# Nanobody mutations at an interface with the heme exporter protein CcmA

The target is the heme ABC exporter ATP-binding protein CcmA from Actinomycetota: MPRIGQESVAPSPAVPLTPHPSSSASSTDAPPRSHVAVARSVDVRIGRTRVLAGLDFTVAPGEVVGVTGPNGSGKSTLLRVLATLRRPAAGSLEILGRSWPHVSTPEVRRRIVLVGHDPGLHPDLTLAENLELVAALSGESSSSARCALADVGLAAAADRPAGACSEGMRRRSGLARALLCRPQLLLLDEPHASLDVASRPLVAGIADRVTARGGAVVVVTHDVEGANGHLDRVLTLQGGRLTAEARG

The starting binder is a 124-residue nanobody (VHH): QVKLEESGGGSVQTGGSLRLTCAASGRTSILYAMGWFRQAPGKEREFVSGIDLSDGDAGYADSVKGRFTISRDNAKNTVDLQMNSLKPEDTAIYYCAARPPAEYRRLGTPLDYWGQGTQVTVSS

The two are predicted to dock like this:
Amino acid sequence: MPRIGQESVAPSPAVPLTPHPSSSASSTDAPPRSHVAVARSVDVRIGRTRVLAGLDFTVAPGEVVGVTGPNGSGKSTLLRVLATLRRPAAGSLEILGRSWPHVSTPEVRRRIVLVGHDPGLHPDLTLAENLELVAALSGESSSSARCALADVGLAAAADRPAGACSEGMRRRSGLARALLCRPQLLLLDEPHASLDVASRPLVAGIADRVTARGGAVVVVTHDVEGANGHLDRVLTLQGGRLTAEARG
Amino acid sequence: QVKLEESGGGSVQTGGSLRLTCAASGRTSILYAMGWFRQAPGKEREFVSGIDLSDGDAGYADSVKGRFTISRDNAKNTVDLQMNSLKPEDTAIYYCAARPPAEYRRLGTPLDYWGQGTQVTVSS
């Protein structure tokens, strides 16, 4: 996966003779990258509460960003803003080069996937039937649906009604849906919750697939230590704003 | 350690083609992805294309989709970017990038490996 992101010896005193000059400083310092999503000075109110208050956020292609903070700090609200499911009251949002109102078009939204607590499965359909519908709407074959279930460890449960599945199985089905949709922006709300220990690496694997194609991933989690090796950076949401965690 | 070396840059006229190659050496078995970014003068580095080394699944920036094709050769540890129908706005330094899987990043490997870049110039 092209991890996206983007320098020797002090340069020769003149002009380099090749397109790859050695420079002692530039080879280790990646220049700033363009962004998949940019939120600038974003406000969101829910009732009388300003849940996001001048919030700034960016995520770049190939980047996996973690967002932590106490329950009720607005982490799910942030994900809904990034999913274009909640328009900011103030500030600006740009996703995949588009701003409101164009950011809310089907063209942009089909490139965004939010995996939250509710997987959106019809309880009377099997897991396979649910994902076959998703595949059809995404222009994928029905066999892709079963492959996605197999990729999240649900091949044996594919013919089980979604209503008969455990919470962990339904959560993994949401991850399978993300695989089918091939998002350029993947938003994960507590993706490790209700996963057994053996299934927790699935989240990192899915993030790797998305970032290999130049996509970006945002993970809301309270378990930063369990996910720390999978995240490129971590931000803390508090007081309606994000701050970077100090690097050790 | 992984080292990346780009080649194939140069000058062409509008409508022309170039093929860039990135050769990876060192501990290449730890890489899951390789790809290309570019940086025009005065602009931020932007994603161009990327490929999953395990299955060949590829992604492209909207600005190059349909004109550029990324491919891999895992036996040679190379990734190529075939650039067709070049435009003056494709003028930039093109950087190869590679990334190990998340599990290896926790073992003290760098988050990303970068080449030194190769100049592509498209004249009108």

The site centres on target helix residues Asp208, Thr211, Ala212 and Arg213, with Pro61, Gly62, Arg111, Arg182, His230 and Asp232 around them. Residues are numbered sequentially along each chain, not by an antibody scheme. All structures and binding effects here are model predictions, not experimental findings. Each round tests one mutation on the incumbent, the best design so far.

## CDR2 beside target Arg213

Round 1 puts alanine in place of the binder's Gly59, which only grazes target Arg213. The variant is predicted to bind far worse, and the starting design remains the incumbent. No reliable pose emerges. There may be no room for even a methyl group, or the backbone may need a conformation that favors glycine.

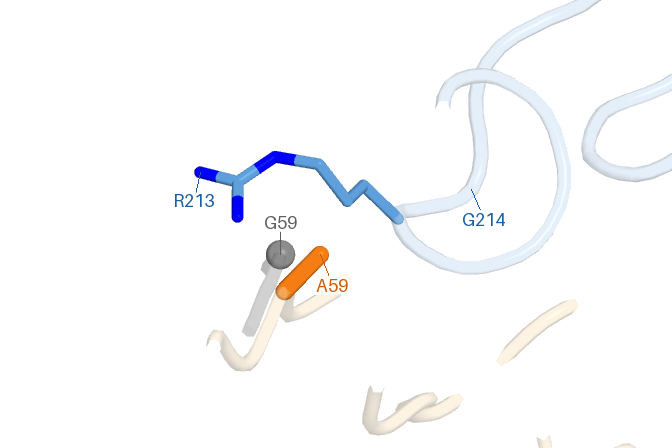
Alanine in place of Gly59 near target Arg213 and Gly214, with the old side chain gray, the new one orange and target residues blue. Here and below, any dashes link polar atoms that lie close in one sampled model; the text follows the consensus of the predictions, so the two can differ.

## CDR3 beside target Asp208

Round 2 tests serine in place of the binder's Ala102, which hydrogen-bonds through its backbone to target Asp208 and packs against His230. The modelled interaction gets stronger, and this variant becomes the incumbent. In a shifted pose, Ser102 keeps those contacts and adds a side-chain hydrogen bond to Asp208. A small hydroxyl suits a neighbouring carboxylate, which may explain the gain.

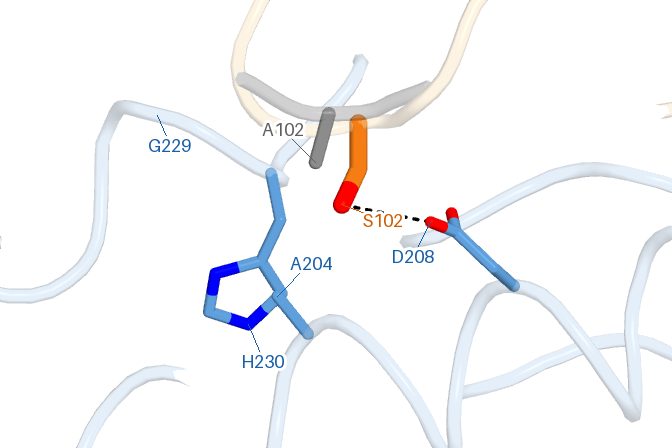
Serine in place of Ala102, with target Ala204, Asp208, Gly229 and His230.

## CDR1 and CDR2 around target Ala212

Round 3 places glycine at the binder's Ala33, a CDR1 residue resting against target Ala212. The mutation is expected to hurt and is not kept. The pose shifts and Gly33 scarcely reaches Ala212, suggesting that the lost methyl group provides useful packing.

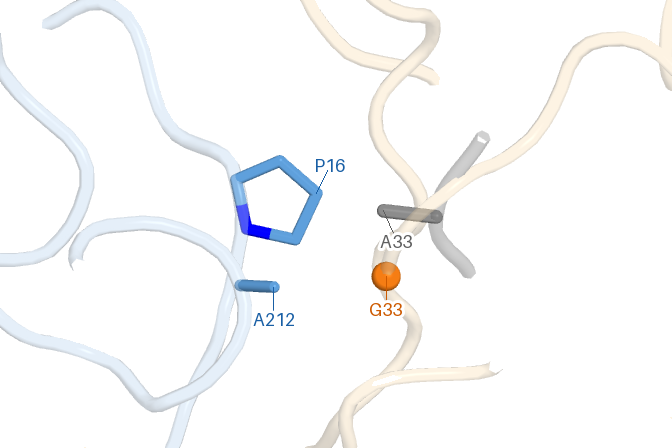
Glycine in place of Ala33, with target Pro16 and Ala212.

Round 4 introduces tyrosine in place of the binder's Gly50, a CDR2 residue in faint contact with target Ala212 and Arg213. Computed binding goes down sharply, so the incumbent stands. The variant has no dependable pose, plausibly because an aromatic ring cannot fit where the chains approach so closely.

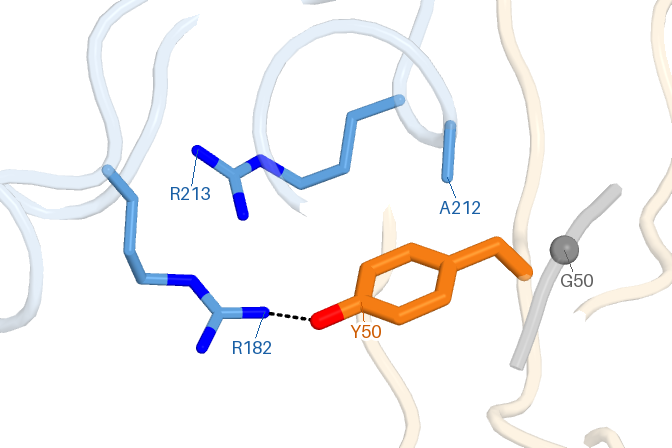
Tyrosine in place of Gly50, with target Arg182, Ala212 and Arg213.

Round 5 tries threonine in place of the binder's Ala33, the residue lying against target Ala212. This is predicted to destabilize the complex and is set aside. Thr33 still packs there, and binder Arg105 gains a salt bridge to target Asp208 as the pose shifts. These contacts do not explain the loss, though a branched side chain may be awkward in so small a space.

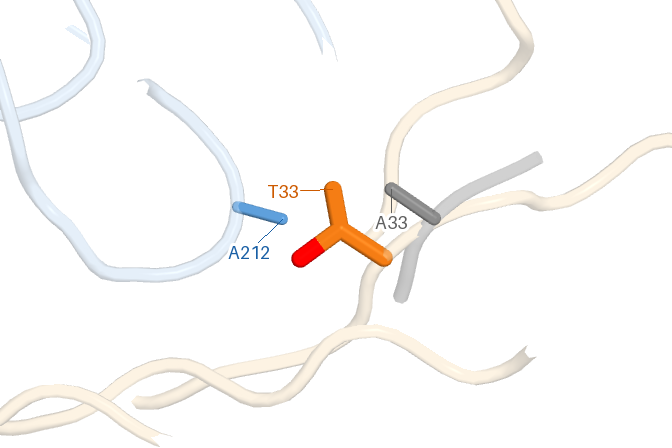
Threonine in place of Ala33, with target Ala212.

## The edge of CDR3

Round 6 substitutes lysine for the binder's Arg106, which in the incumbent just brushes target Leu231. Computed binding is essentially unchanged, and arginine stays. The pose shifts and Lys106 makes no lasting target contact, consistent with a peripheral position where either basic residue serves.

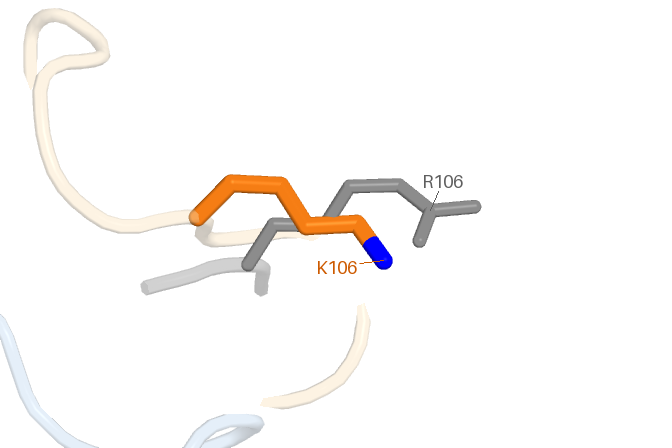
Lysine in place of Arg106, with no target residue close enough to be drawn.

## The CDR2 flank

Round 7 puts glutamate in place of the binder's Gly59, which lightly touches target Arg213. The modelled interaction gets much weaker, and the incumbent is retained. A carboxylate might in principle pair with the arginine, but no credible pose is found. Taken with the alanine result, this suggests that space or backbone geometry matters more here than charge.

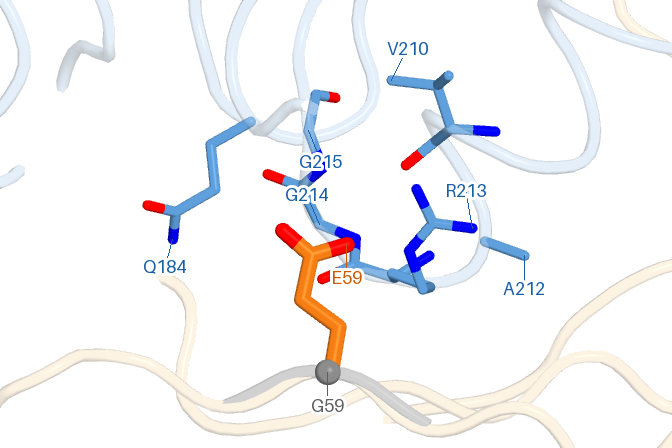
Glutamate in place of Gly59, laid onto the earlier design's pose, with target Gln184, Val210, Ala212, Arg213, Gly214 and Gly215.

## CDR3 between target Asp208 and Asp232

Round 8 tests lysine in place of the binder's Ser102, which hydrogen-bonds to target Asp208 and lies against His230. The variant is predicted to bind about as well, and serine is kept. It adopts a different pose, with Lys102 packing on Ala204 and His230 and no longer bonded to Asp208. The serine's hydrogen bond thus seems dispensable, perhaps because a longer side chain compensates through packing.

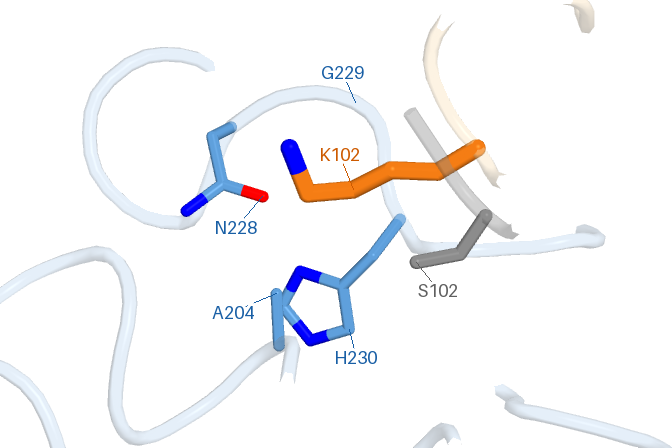
Lysine in place of Ser102, with the old binder laid onto the new pose beside target Ala204, Asn228, Gly229 and His230.

Round 9 places leucine at the binder's Arg105, which forms a salt bridge with target Asp232 in the incumbent. The mutation is expected to hurt badly and is dropped. No trustworthy pose results, probably because a shorter, nonpolar side chain offers nothing to this acidic patch.

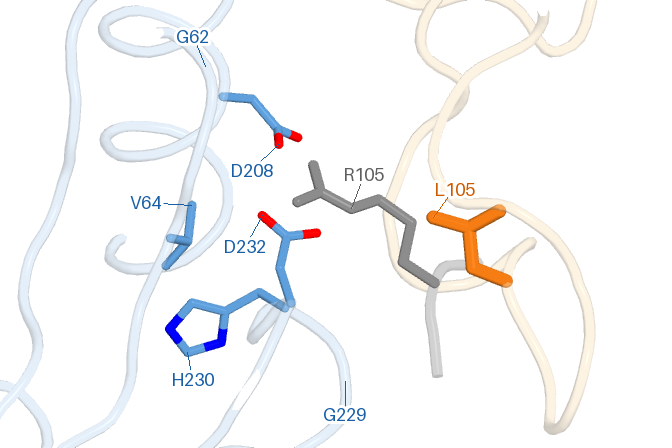
Leucine in place of Arg105, laid onto the earlier design's pose, with target Gly62, Val64, Asp208, Gly229, His230 and Asp232.

## CDR1 against target Ala212

Round 10 tries serine in place of the binder's Ala33, which packs on target Ala212. Computed binding holds roughly level, leaving the incumbent in place. Ser33 preserves the packing, while in the shifted pose binder Arg105 gains a salt bridge to target Asp208 and binder Leu111 settles against Asp232. Threonine also gains that bridge yet fares worse, so the pattern at position 33 points to size: small and unbranched, but more than glycine.

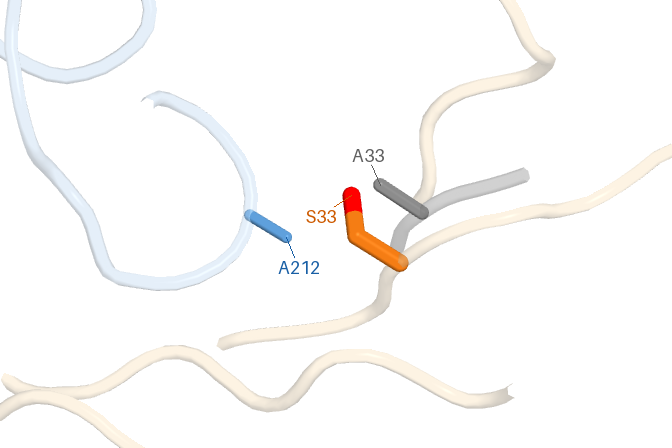
Serine in place of Ala33, with target Ala212.

## Along the CDR3 loop

Round 11 introduces alanine in place of the binder's Pro101, which makes only glancing contact with target Asp208. This is predicted to stabilize the complex, and the new incumbent carries Ala101 and Ser102. Ala101 is just as marginal a contact. However, the pose shifts, binder Lys65 moves away from the like-charged target Arg111, and binder Arg105 loses its bridge to target Asp232. The benefit may be indirect, with a less constrained loop allowing a fit that relieves repulsion.

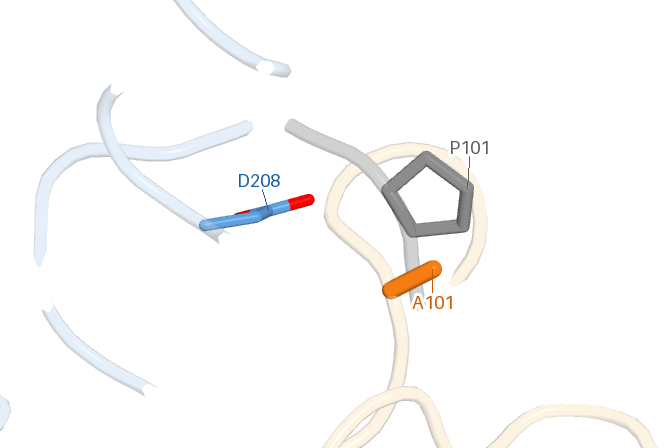
Alanine in place of Pro101, with target Asp208.

Round 12 puts valine in place of the binder's Arg99, which packs on target Ala14, hydrogen-bonds to the backbone of Gly62 and forms a salt bridge with Asp232. The variant is predicted to bind much worse and is discarded. Its placement on the target is uncertain. Valine has neither the reach nor the charge for arginine's polar contacts, the likely cause of the loss.

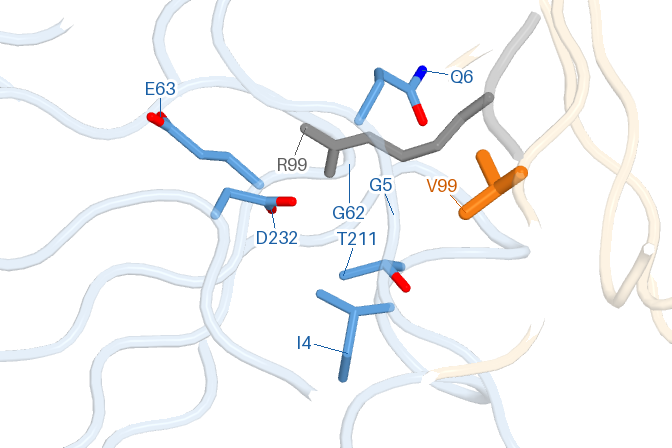
Valine in place of Arg99, with target Ile4, Gly5, Gln6, Gly62, Glu63, Thr211 and Asp232.

Round 13 tests leucine in place of the binder's Arg105 on the present incumbent, where the arginine pairs with target Asp208. Computed binding goes down steeply, and arginine stays. Again no reliable pose is found. The positive charge appears important whichever aspartate it engages.

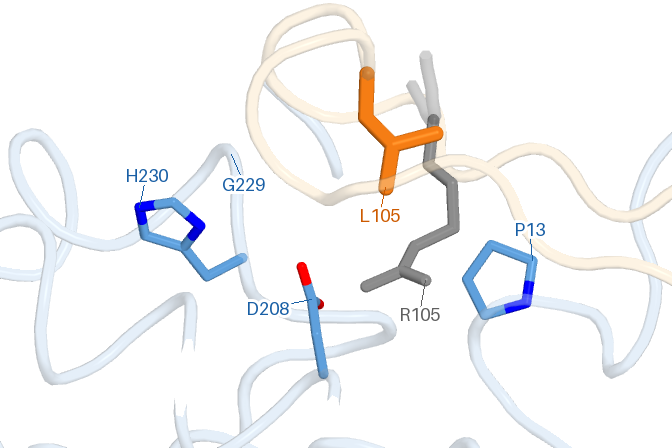
Leucine in place of Arg105, with target Pro13, Asp208, Gly229 and His230.

Round 14 substitutes tryptophan for the binder's Ala98, which has no persistent target contact. The mutation is predicted to destabilize the complex severely and is not adopted. The variant lacks a convincing pose, and no lost contact at this position accounts for that. A bulky ring at the base of CDR3 may distort the loop that presents Arg99 and Arg105.

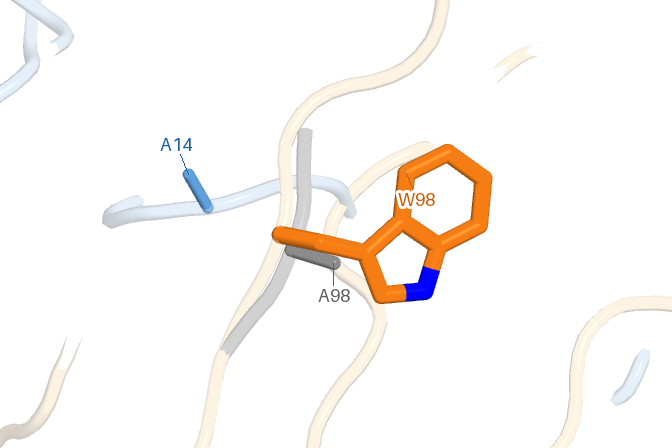
Tryptophan in place of Ala98, laid onto the earlier design's pose, with target Ala14.

## CDR2 facing target Arg182 and Arg213

Round 15 places asparagine at the binder's Asp57, which forms salt bridges with target Arg182 and Arg213. The modelled interaction gets weaker, so the incumbent is unchanged. The pose shifts and Asn57 only skims the arginines. Because asparagine is nearly the same size as aspartate, the missing negative charge is the probable cause.

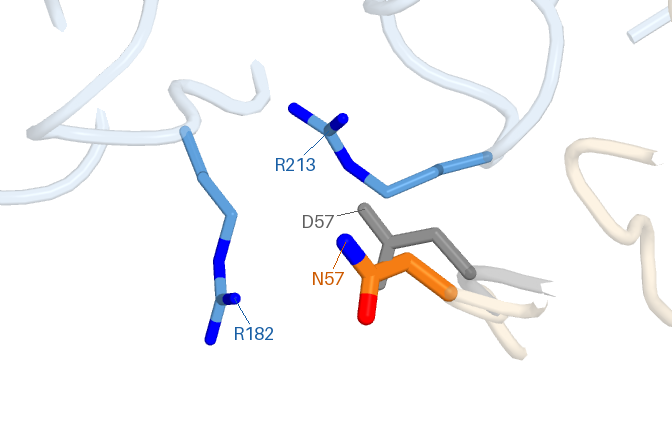
Asparagine in place of Asp57, with target Arg182 and Arg213.

## The base of CDR3

Round 16 tries tyrosine in place of the binder's Asp112, which packs against target Pro16. The mutation is expected to help, and the variant becomes the incumbent. In the shifted pose, Tyr112 only lightly touches target Pro61 and Gly62, too little to explain the gain. Removing a negative charge near target Glu63 and Asp232 may contribute.

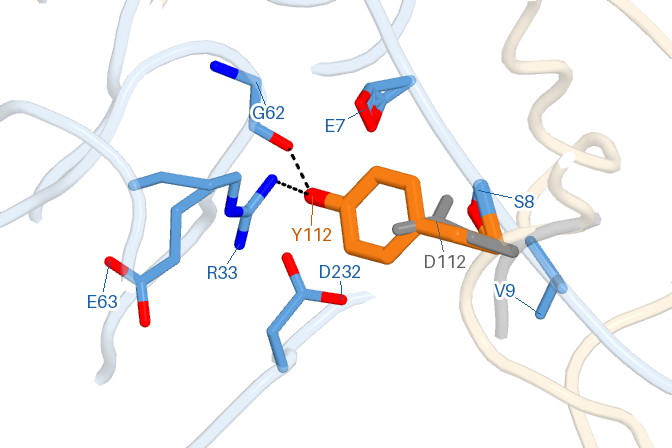
Tyrosine in place of Asp112, with target Glu7, Ser8, Val9, Arg33, Gly62, Glu63 and Asp232.

## The overall interface

The best design carries Ala101, Ser102 and Tyr112, all in CDR3: QVKLEESGGGSVQTGGSLRLTCAASGRTSILYAMGWFRQAPGKEREFVSGIDLSDGDAGYADSVKGRFTISRDNAKNTVDLQMNSLKPEDTAIYYCAARPASEYRRLGTPLYYWGQGTQVTVSS

It is predicted to bind far better than the starting nanobody, and its interface is modelled with confidence. Binder Arg99 pairs with target Asp232, and Arg105 with Asp208. Ser102 retains its backbone bond to Asp208 and its packing on His230, although the side-chain hydrogen bond is no longer evident.

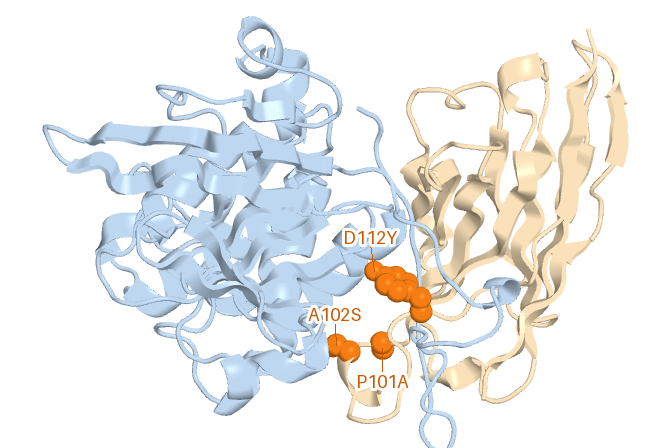
The whole final complex, with the target pale blue, the binder pale orange and side chains that differ from the start as orange spheres.

## What the target wants from a binder

The predictions favor complementary charges around a close-fitting centre. The binder's Arg99 and Arg105 serve the acidic patch of target Asp208 and Asp232, while its Asp57 serves target Arg182 and Arg213. Around target Ala212 and Arg213, small binder residues fare best: alanine or serine at 33, and glycine at 50 and 59. Binder Tyr32, Phe47 and Asp52 also pack on this stretch, and Asp62 pairs with target Arg111, but none of these is tested by mutation.

Elsewhere in CDR3, the predictions favor alanine over proline at 101, serine or lysine at 102, and tyrosine over aspartate at 112, while 106 accepts either arginine or lysine. They argue against neutralizing positions 57, 99 or 105, placing glycine or threonine at 33, giving 59 a side chain, or putting large rings at 50 or 98.